Researcher: The target is a polymerase nucleotidyl transferase domain-containing protein from unclassified Deltaproteobacteria.

Target sequence: MAPTKIRKIVEKFKVGLRKAGFPPVRVYLFGSHARNEARRDSDIDICLVSREFKRHKERYRSEAVYIAFRTDPSIQLVLADPEEFKSNRLSPLFSRIRKEAIAA

Starting nanobody, numbered sequentially: QVQLQESGGGLVQAGGSLRLSCAASGRTDLTVLMAWFRQTPGKEREFVAAILVKQNKKLYADSVKGRLTISRGNAKNTVSLQMNVLKPDDTAVYYCAARLYDGEIIYLYWGQGTQVTVSS

The two are predicted to dock like this:
Amino acid sequence: MAPTKIRKIVEKFKVGLRKAGFPPVRVYLFGSHARNEARRDSDIDICLVSREFKRHKERYRSEAVYIAFRTDPSIQLVLADPEEFKSNRLSPLFSRIRKEAIAA
Amino acid sequence: QVQLQESGGGLVQAGGSLRLSCAASGRTDLTVLMAWFRQTPGKEREFVAAILVKQNKKLYADSVKGRLTISRGNAKNTVSLQMNVLKPDDTAVYYCAARLYDGEIIYLYWGQGTQVTVSS
């Protein structure tokens, strides 16, 4: 389970996405915070999953980065459509994310 | 790799102006966002301003709105922070930061910082 501070940051980020008119996204925490191995200066690794990222990924990426900076500059982002997220062959990164991710 | 070099810091009297510059070198065509942060001793880094490179969209912290302006610099891969009507509370080390796409992840890179000191 993520610490209270990280949960508040992720919730604030999700609110920011909704206010900016993002489509429904699944939000996953991964990396050291998801493994409960984070240090004080650890990045907050977040994966966003949406069908809409298949067509307009670069636009959504730019806006998500903007919102992430407003929320907490430690947030690092990965955006994926559902096919990318489920695929073991397309990116070893997504296999690792699915293994350790915590739904947020 | 990307390197960020800040310049333009120094000592200025209250009410004065200063212009900071940050030059990015390396793989700069992958830049999504460039930003300025500041830090006083004993406190965490505070967001100041950012610019989304492709959209030319600017974002400011409430504490600096109207006084500080981020813009693309004249030189390629440069951003600047114009600082007007400076107050002693603006005294800090100012850091340039950039978010760049590197594979599947958008990474955050930091410069080394430049000191701004505002005297009364």
């Amino acid at each position: 389970m993520a610490p209270t501070k990280i949960r508040k940051i992720v919730e604030k980020f999700k609110v920011g996405l909704r206010k900016a008119g993002f489509p429904p996204v699944r939000v996953y925490l991964f990396g050291s915070h998801a493994r409960n191995e984070a240090r004080r200066d650890s990045d907050i690794d977040i994966c966003l999953v949406s069908r809409e990222f298949k067509r307009h990924k670069e636009r959504y990426r730019s806006e998500a980065v903007y919102i992430a900076f407003r929320t907490d500059p430690s947030i690092q982002l990965v955006l994926a459509d559902p096919e990318e997220f489920k695929s073991n062959r397309l990116s070893p990164l997504f296999s690792r994310i699915r293994k350790e991710a915590i739904a947020a | 790799q990307v390197q960020l070099q800040e310049s333009g810091g120094g000592l200025v009297q209250a009410g004065g102006s200063l212009r900071l510059s940050c030059a990015a070198s390396g793989r700069t065509d992958l830049t999504v966002l460039m930003a300025w942060f500041r830090q006083t001793p004993g406190k965490e880094r505070e967001f100041v301003a950012a610019i989304l490179v492709k959209q030319n969209k600017k974002l400011y912290a409430d504490s600096v709105k109207g006084r500080l302006t981020i813009s693309r610099g004249n030189a390629k891969n440069t951003v600047s922070l114009q600082m007007n009507v400076l107050k002693p509370d603006d005294t800090a080390v100012y850091y340039c930061a950039a978010r760049l796409y590197d594979g599947e992840i958008i990474y955050l890179y930091w410069g080394q910082g430049t000191q701004v000191t505002v005297s009364s």

Modeller: All structures and binding outcomes here are computed predictions, not measurements.

Researcher: What does L33->E do in the binder's CDR1?

Modeller: Predicted affinity falls. Neither the starting design nor this mutant settles into a reliable pose, so contacts cannot explain the drop.

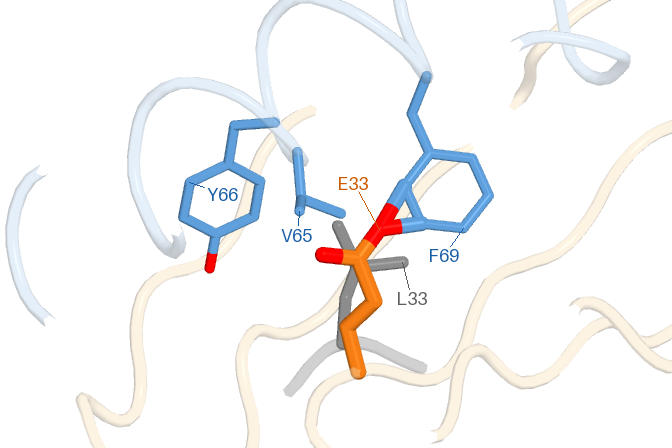
L33->E beside target V65, Y66 and F69, with the old side chain gray, the new one orange and target residues blue. These views use one predicted model apiece and draw its polar contacts as dashes; the text goes by what most predictions agree on, which may be fewer bonds.

Researcher: And R99->K, in CDR3?

Modeller: Predicted affinity is about the same. The positive charge is preserved, but the binder's placement remains uncertain. The start is still the best design so far.

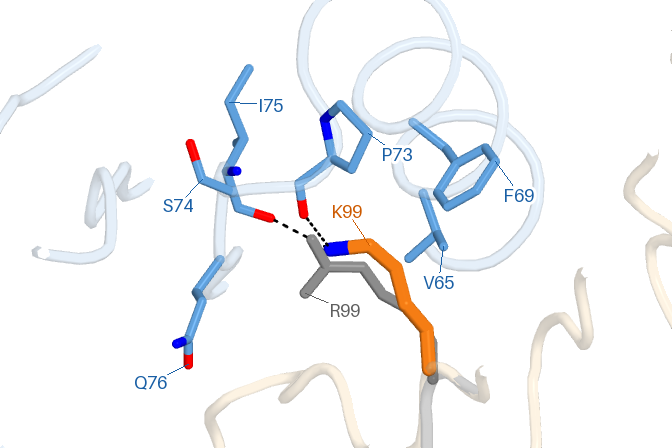
R99->K with target V65, F69 and P73 to Q76.

Researcher: What about I105->F, in the same loop?

Modeller: It lowers predicted affinity. An aromatic ring replaces a branched side chain, and without a dependable pose the reason is unclear. I105 stays.

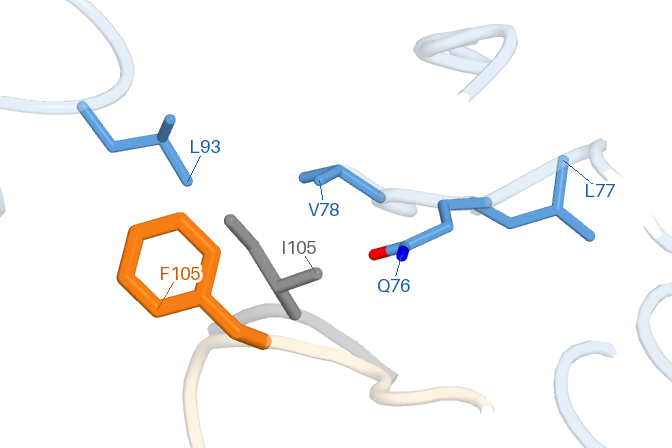
I105->F with target Q76, L77, V78 and L93.

Researcher: How does Y101->L fare, also in CDR3?

Modeller: Predicted affinity rises sharply. A credible pose now appears, with L101 lying against target R61. Leucine may fit along arginine's hydrocarbon stem more easily than tyrosine, though there is no trustworthy earlier pose to compare. This becomes the best design so far.

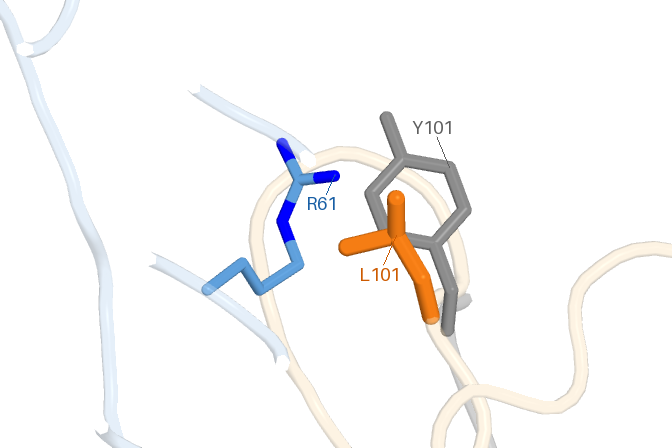
Y101->L with target R61.

Researcher: Building on that, what does E104->Y do in CDR3?

Modeller: Predicted affinity rises, and the edit is kept. The glutamate forms a salt bridge with target K57 and touches L93 and F94. Tyrosine gives up the bridge and rests against target S91 and F94. An aromatic ring beside F94 seems worth more than the charge pair.

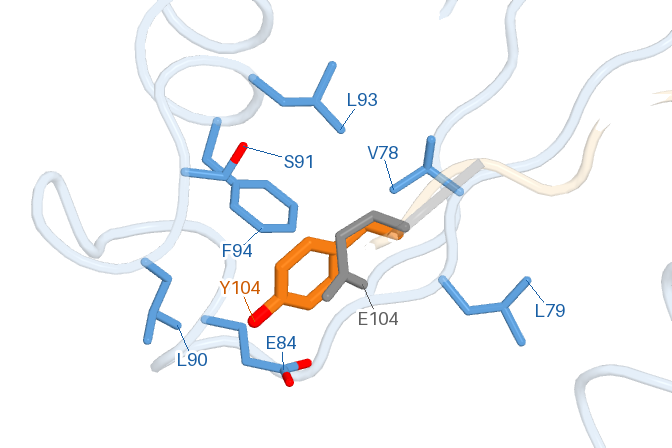
E104->Y with target residues including S91, L93 and F94.

Researcher: What happens with L52->Q in CDR2?

Modeller: Predicted affinity falls steeply. Leucine sits against target S62. Glutamine keeps that contact and adds a hydrogen bond to the S62 backbone, but binder A50 loses target Y66. The new bond apparently cannot repay the lost hydrophobic packing.

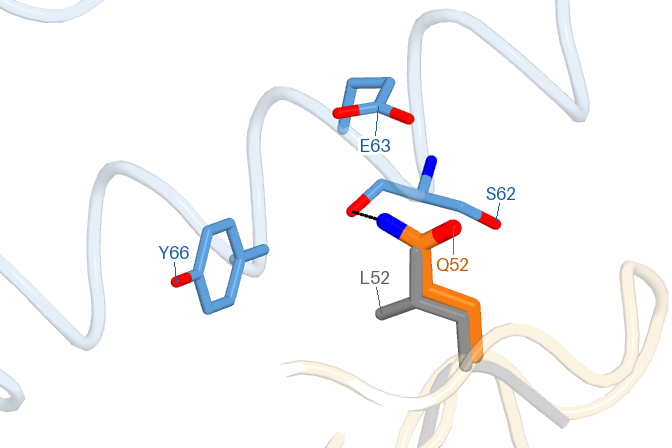
L52->Q with target S62, E63 and Y66.

Researcher: And L52->F?

Modeller: That also brings a large fall in predicted affinity. The ring reaches target Y66 as well as S62, but binder V32 loses S62 and V65, and binder L33 loses Y66. The extra bulk may push CDR1 off the target helix. L52 stays.

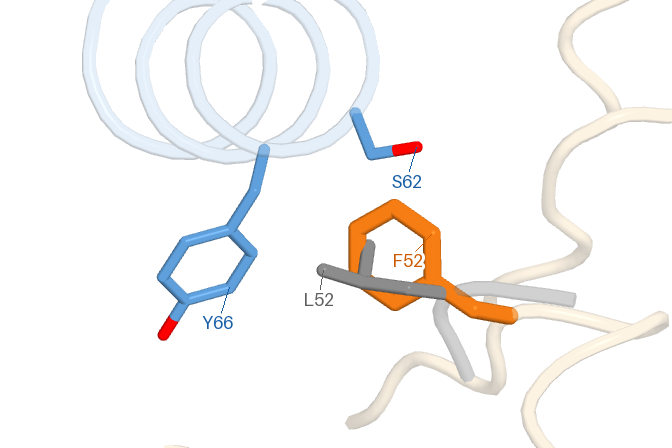
L52->F with target S62 and Y66.

Researcher: What does R99->Q do?

Modeller: Predicted affinity drops a long way. Arginine lies across target V65 and F69 and hydrogen-bonds to the backbone of P73 and I75. Glutamine retains the packing without those bonds. Binder L108 picks up target P73, while binder V32 loses V65. A long, positive side chain probably suits these backbone carbonyls. Lysine's neutral result fits that idea, though it comes from an uncertain pose.

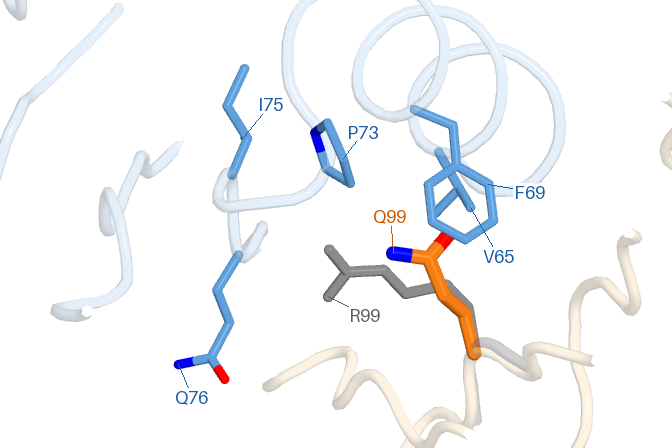
R99->Q with target V65, F69, P73, I75 and Q76.

Researcher: How about V32->L, L59->P and L108->M together, across the CDRs?

Modeller: Predicted affinity falls heavily. Valine at 32 touches target R61, S62 and V65, whereas leucine reaches only R61. Positions 59 and 108 still meet target Y66 and F69, respectively. Binder L52 shifts from S62 to Y66, A50 loses Y66, and A97 loses F69. Packing along the helix looks disturbed, but no single edit can be blamed, and none is kept.

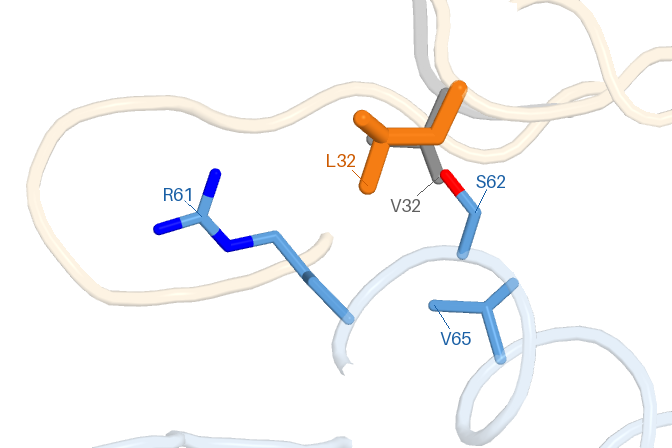
V32->L with target R61, S62 and V65.

Researcher: What comes of Y104->W?

Modeller: Predicted affinity holds roughly level. Tryptophan keeps target F94 and trades S91 for E84, L90 and L93. The site seems to accept either aromatic ring, with no clear gain from the wider reach. The best design so far retains tyrosine.

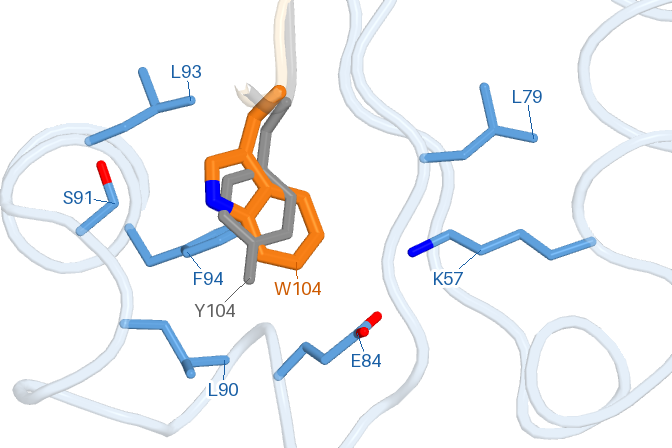
Y104->W with target residues including E84, L90, L93 and F94.

Researcher: And Y104->L?

Modeller: Predicted affinity falls markedly. Leucine keeps target F94 and exchanges S91 for L93, but the backbone hydrogen bond between binder I106 and target L77 disappears. An aromatic ring may help hold CDR3 against that target strand, which hydrophobicity alone does not seem to achieve.

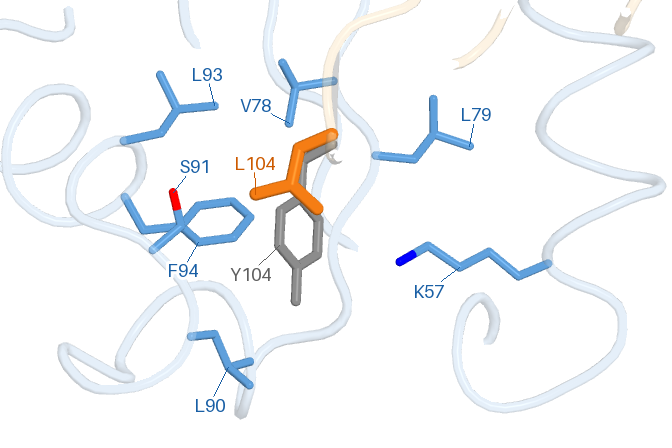
Y104->L with target residues including S91, L93 and F94.

Researcher: Back in CDR1, what does V32->Y do?

Modeller: It cuts predicted affinity severely. Tyrosine keeps target V65 but loses R61 and S62. Binder L33 comes away from V65 and Y66, and A50 from Y66, although binder Y104 gains target E84. The ring is probably too large to sit snugly against the helix.

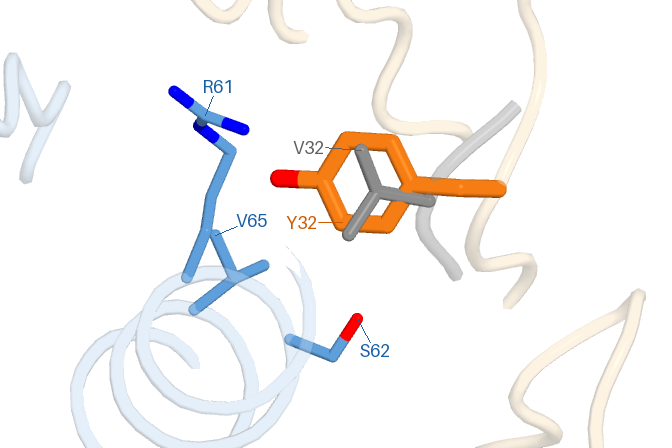
V32->Y with target R61, S62 and V65.

Researcher: What about L33->K?

Modeller: Predicted affinity plunges. Leucine nestles among target V65, Y66 and F69, and with lysine the pose is no longer reliable. Glutamate is also unfavorable here, suggesting that this hydrophobic patch tolerates neither charge.

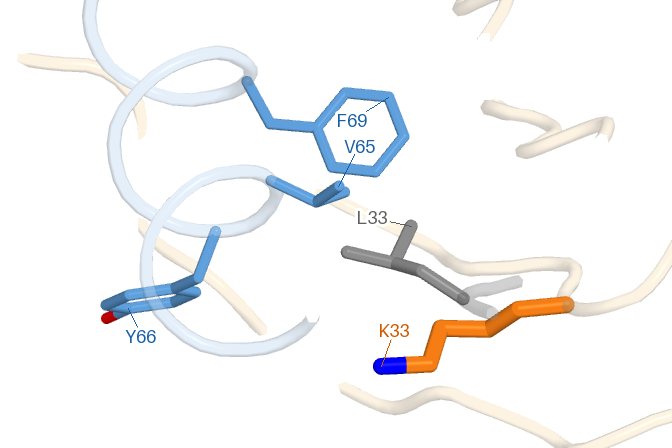
L33->K with target V65, Y66 and F69.

Researcher: How does L108->I fare in CDR3?

Modeller: Predicted affinity falls. Isoleucine keeps leucine's contact with target F69 and adds P73, which binder W110 also reaches, while binder A97 loses F69. These shifts do not clearly explain the decline. L108 stays.

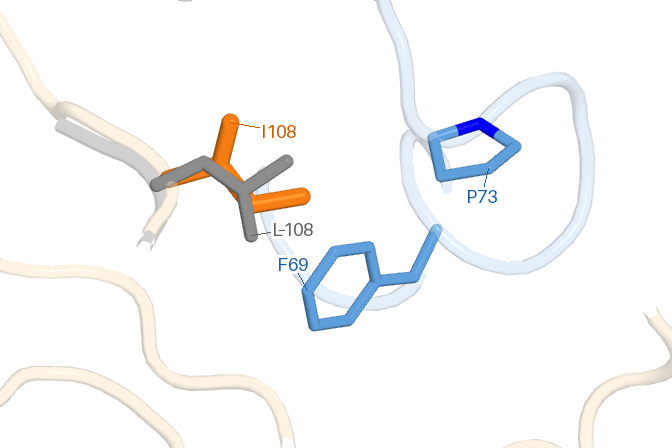
L108->I with target F69 and P73.

Researcher: And Y107->R, next door?

Modeller: Predicted affinity rises, making this the best design so far. Both side chains only graze target Q76, and the changes lie elsewhere. Binder F47 moves from target Y66 and R70 to F69, A50 gains F69, and L52 gains Y66 as L33 loses it. The benefit may be indirect, through the binder resettling around F69.

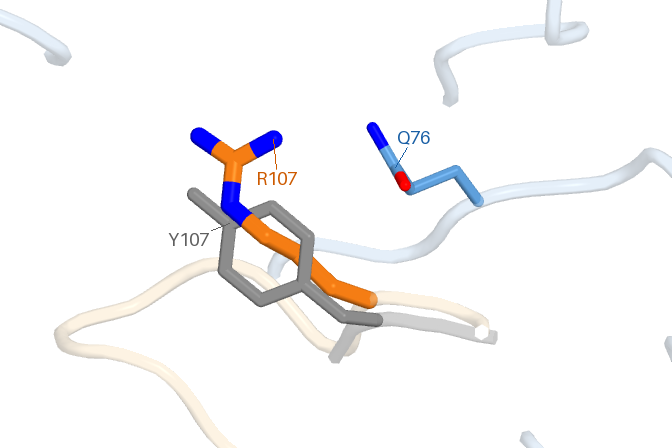
Y107->R with target Q76.

Researcher: What do V32->I, K57->R and L100->A do together, across the binder's CDRs?

Modeller: Predicted affinity rises, and all are kept. In the preceding design, valine at 32 touches only target V65, while isoleucine spans R61, S62 and V65. Arginine at 57 keeps target Y66, but loses lysine's salt bridge to E63 and sits near the like charge of R70. Position 100 has no lasting contact either way, and binder R99 gains target F69. Fuller packing may outweigh the less favorable charges, but the credit cannot be assigned to one edit.

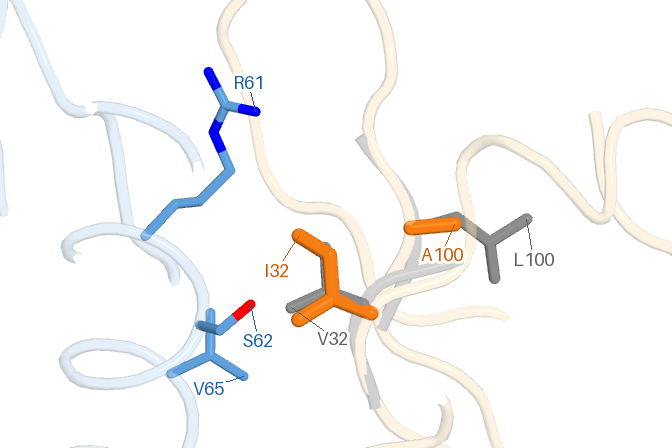
V32->I and L100->A with target R61, S62 and V65.

Researcher: Which design is best overall?

Modeller: That last mutant, carrying V32->I, K57->R, L100->A, Y101->L, E104->Y and Y107->R. Its predicted affinity is far above the start's, and its interface is modelled with confidence.

Final sequence: QVQLQESGGGLVQAGGSLRLSCAASGRTDLTILMAWFRQTPGKEREFVAAILVKQNRKLYADSVKGRLTISRGNAKNTVSLQMNVLKPDDTAVYYCAARALDGYIIRLYWGQGTQVTVSS

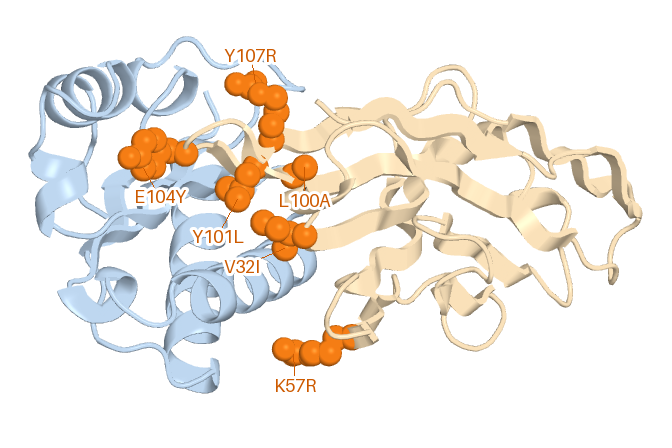
The final complex, with the target pale blue, the binder pale orange and side chains that differ from the start as orange spheres.

Researcher: What does this target want from a binder?

Modeller: The predictions favor hydrophobic cover of the target helix from R61 to F69. That means a compact, beta-branched residue at binder position 32 and leucines at 33, 52 and 101. Binder F37, F47, A50 and L59 also gather around target F69, and L108 is preferred over isoleucine.

Beside the helix, they favor arginine at binder position 99 to reach the backbone of target P73 and I75, with binder I106 pairing its backbone with target L77. Position 104 suits an aromatic ring against target F94. Arginine at 107 helps, apparently indirectly. Around the edge, binder E44 and K54 form modelled salt bridges with target R40 and E58, though no edit tests them.

The predictions disfavor charge at binder position 33, aromatic bulk at 32 or 52, glutamine at 52 or 99, and leucine at 104. A new contact at the edited position is a poor guide when neighboring residues lose their hold on the target.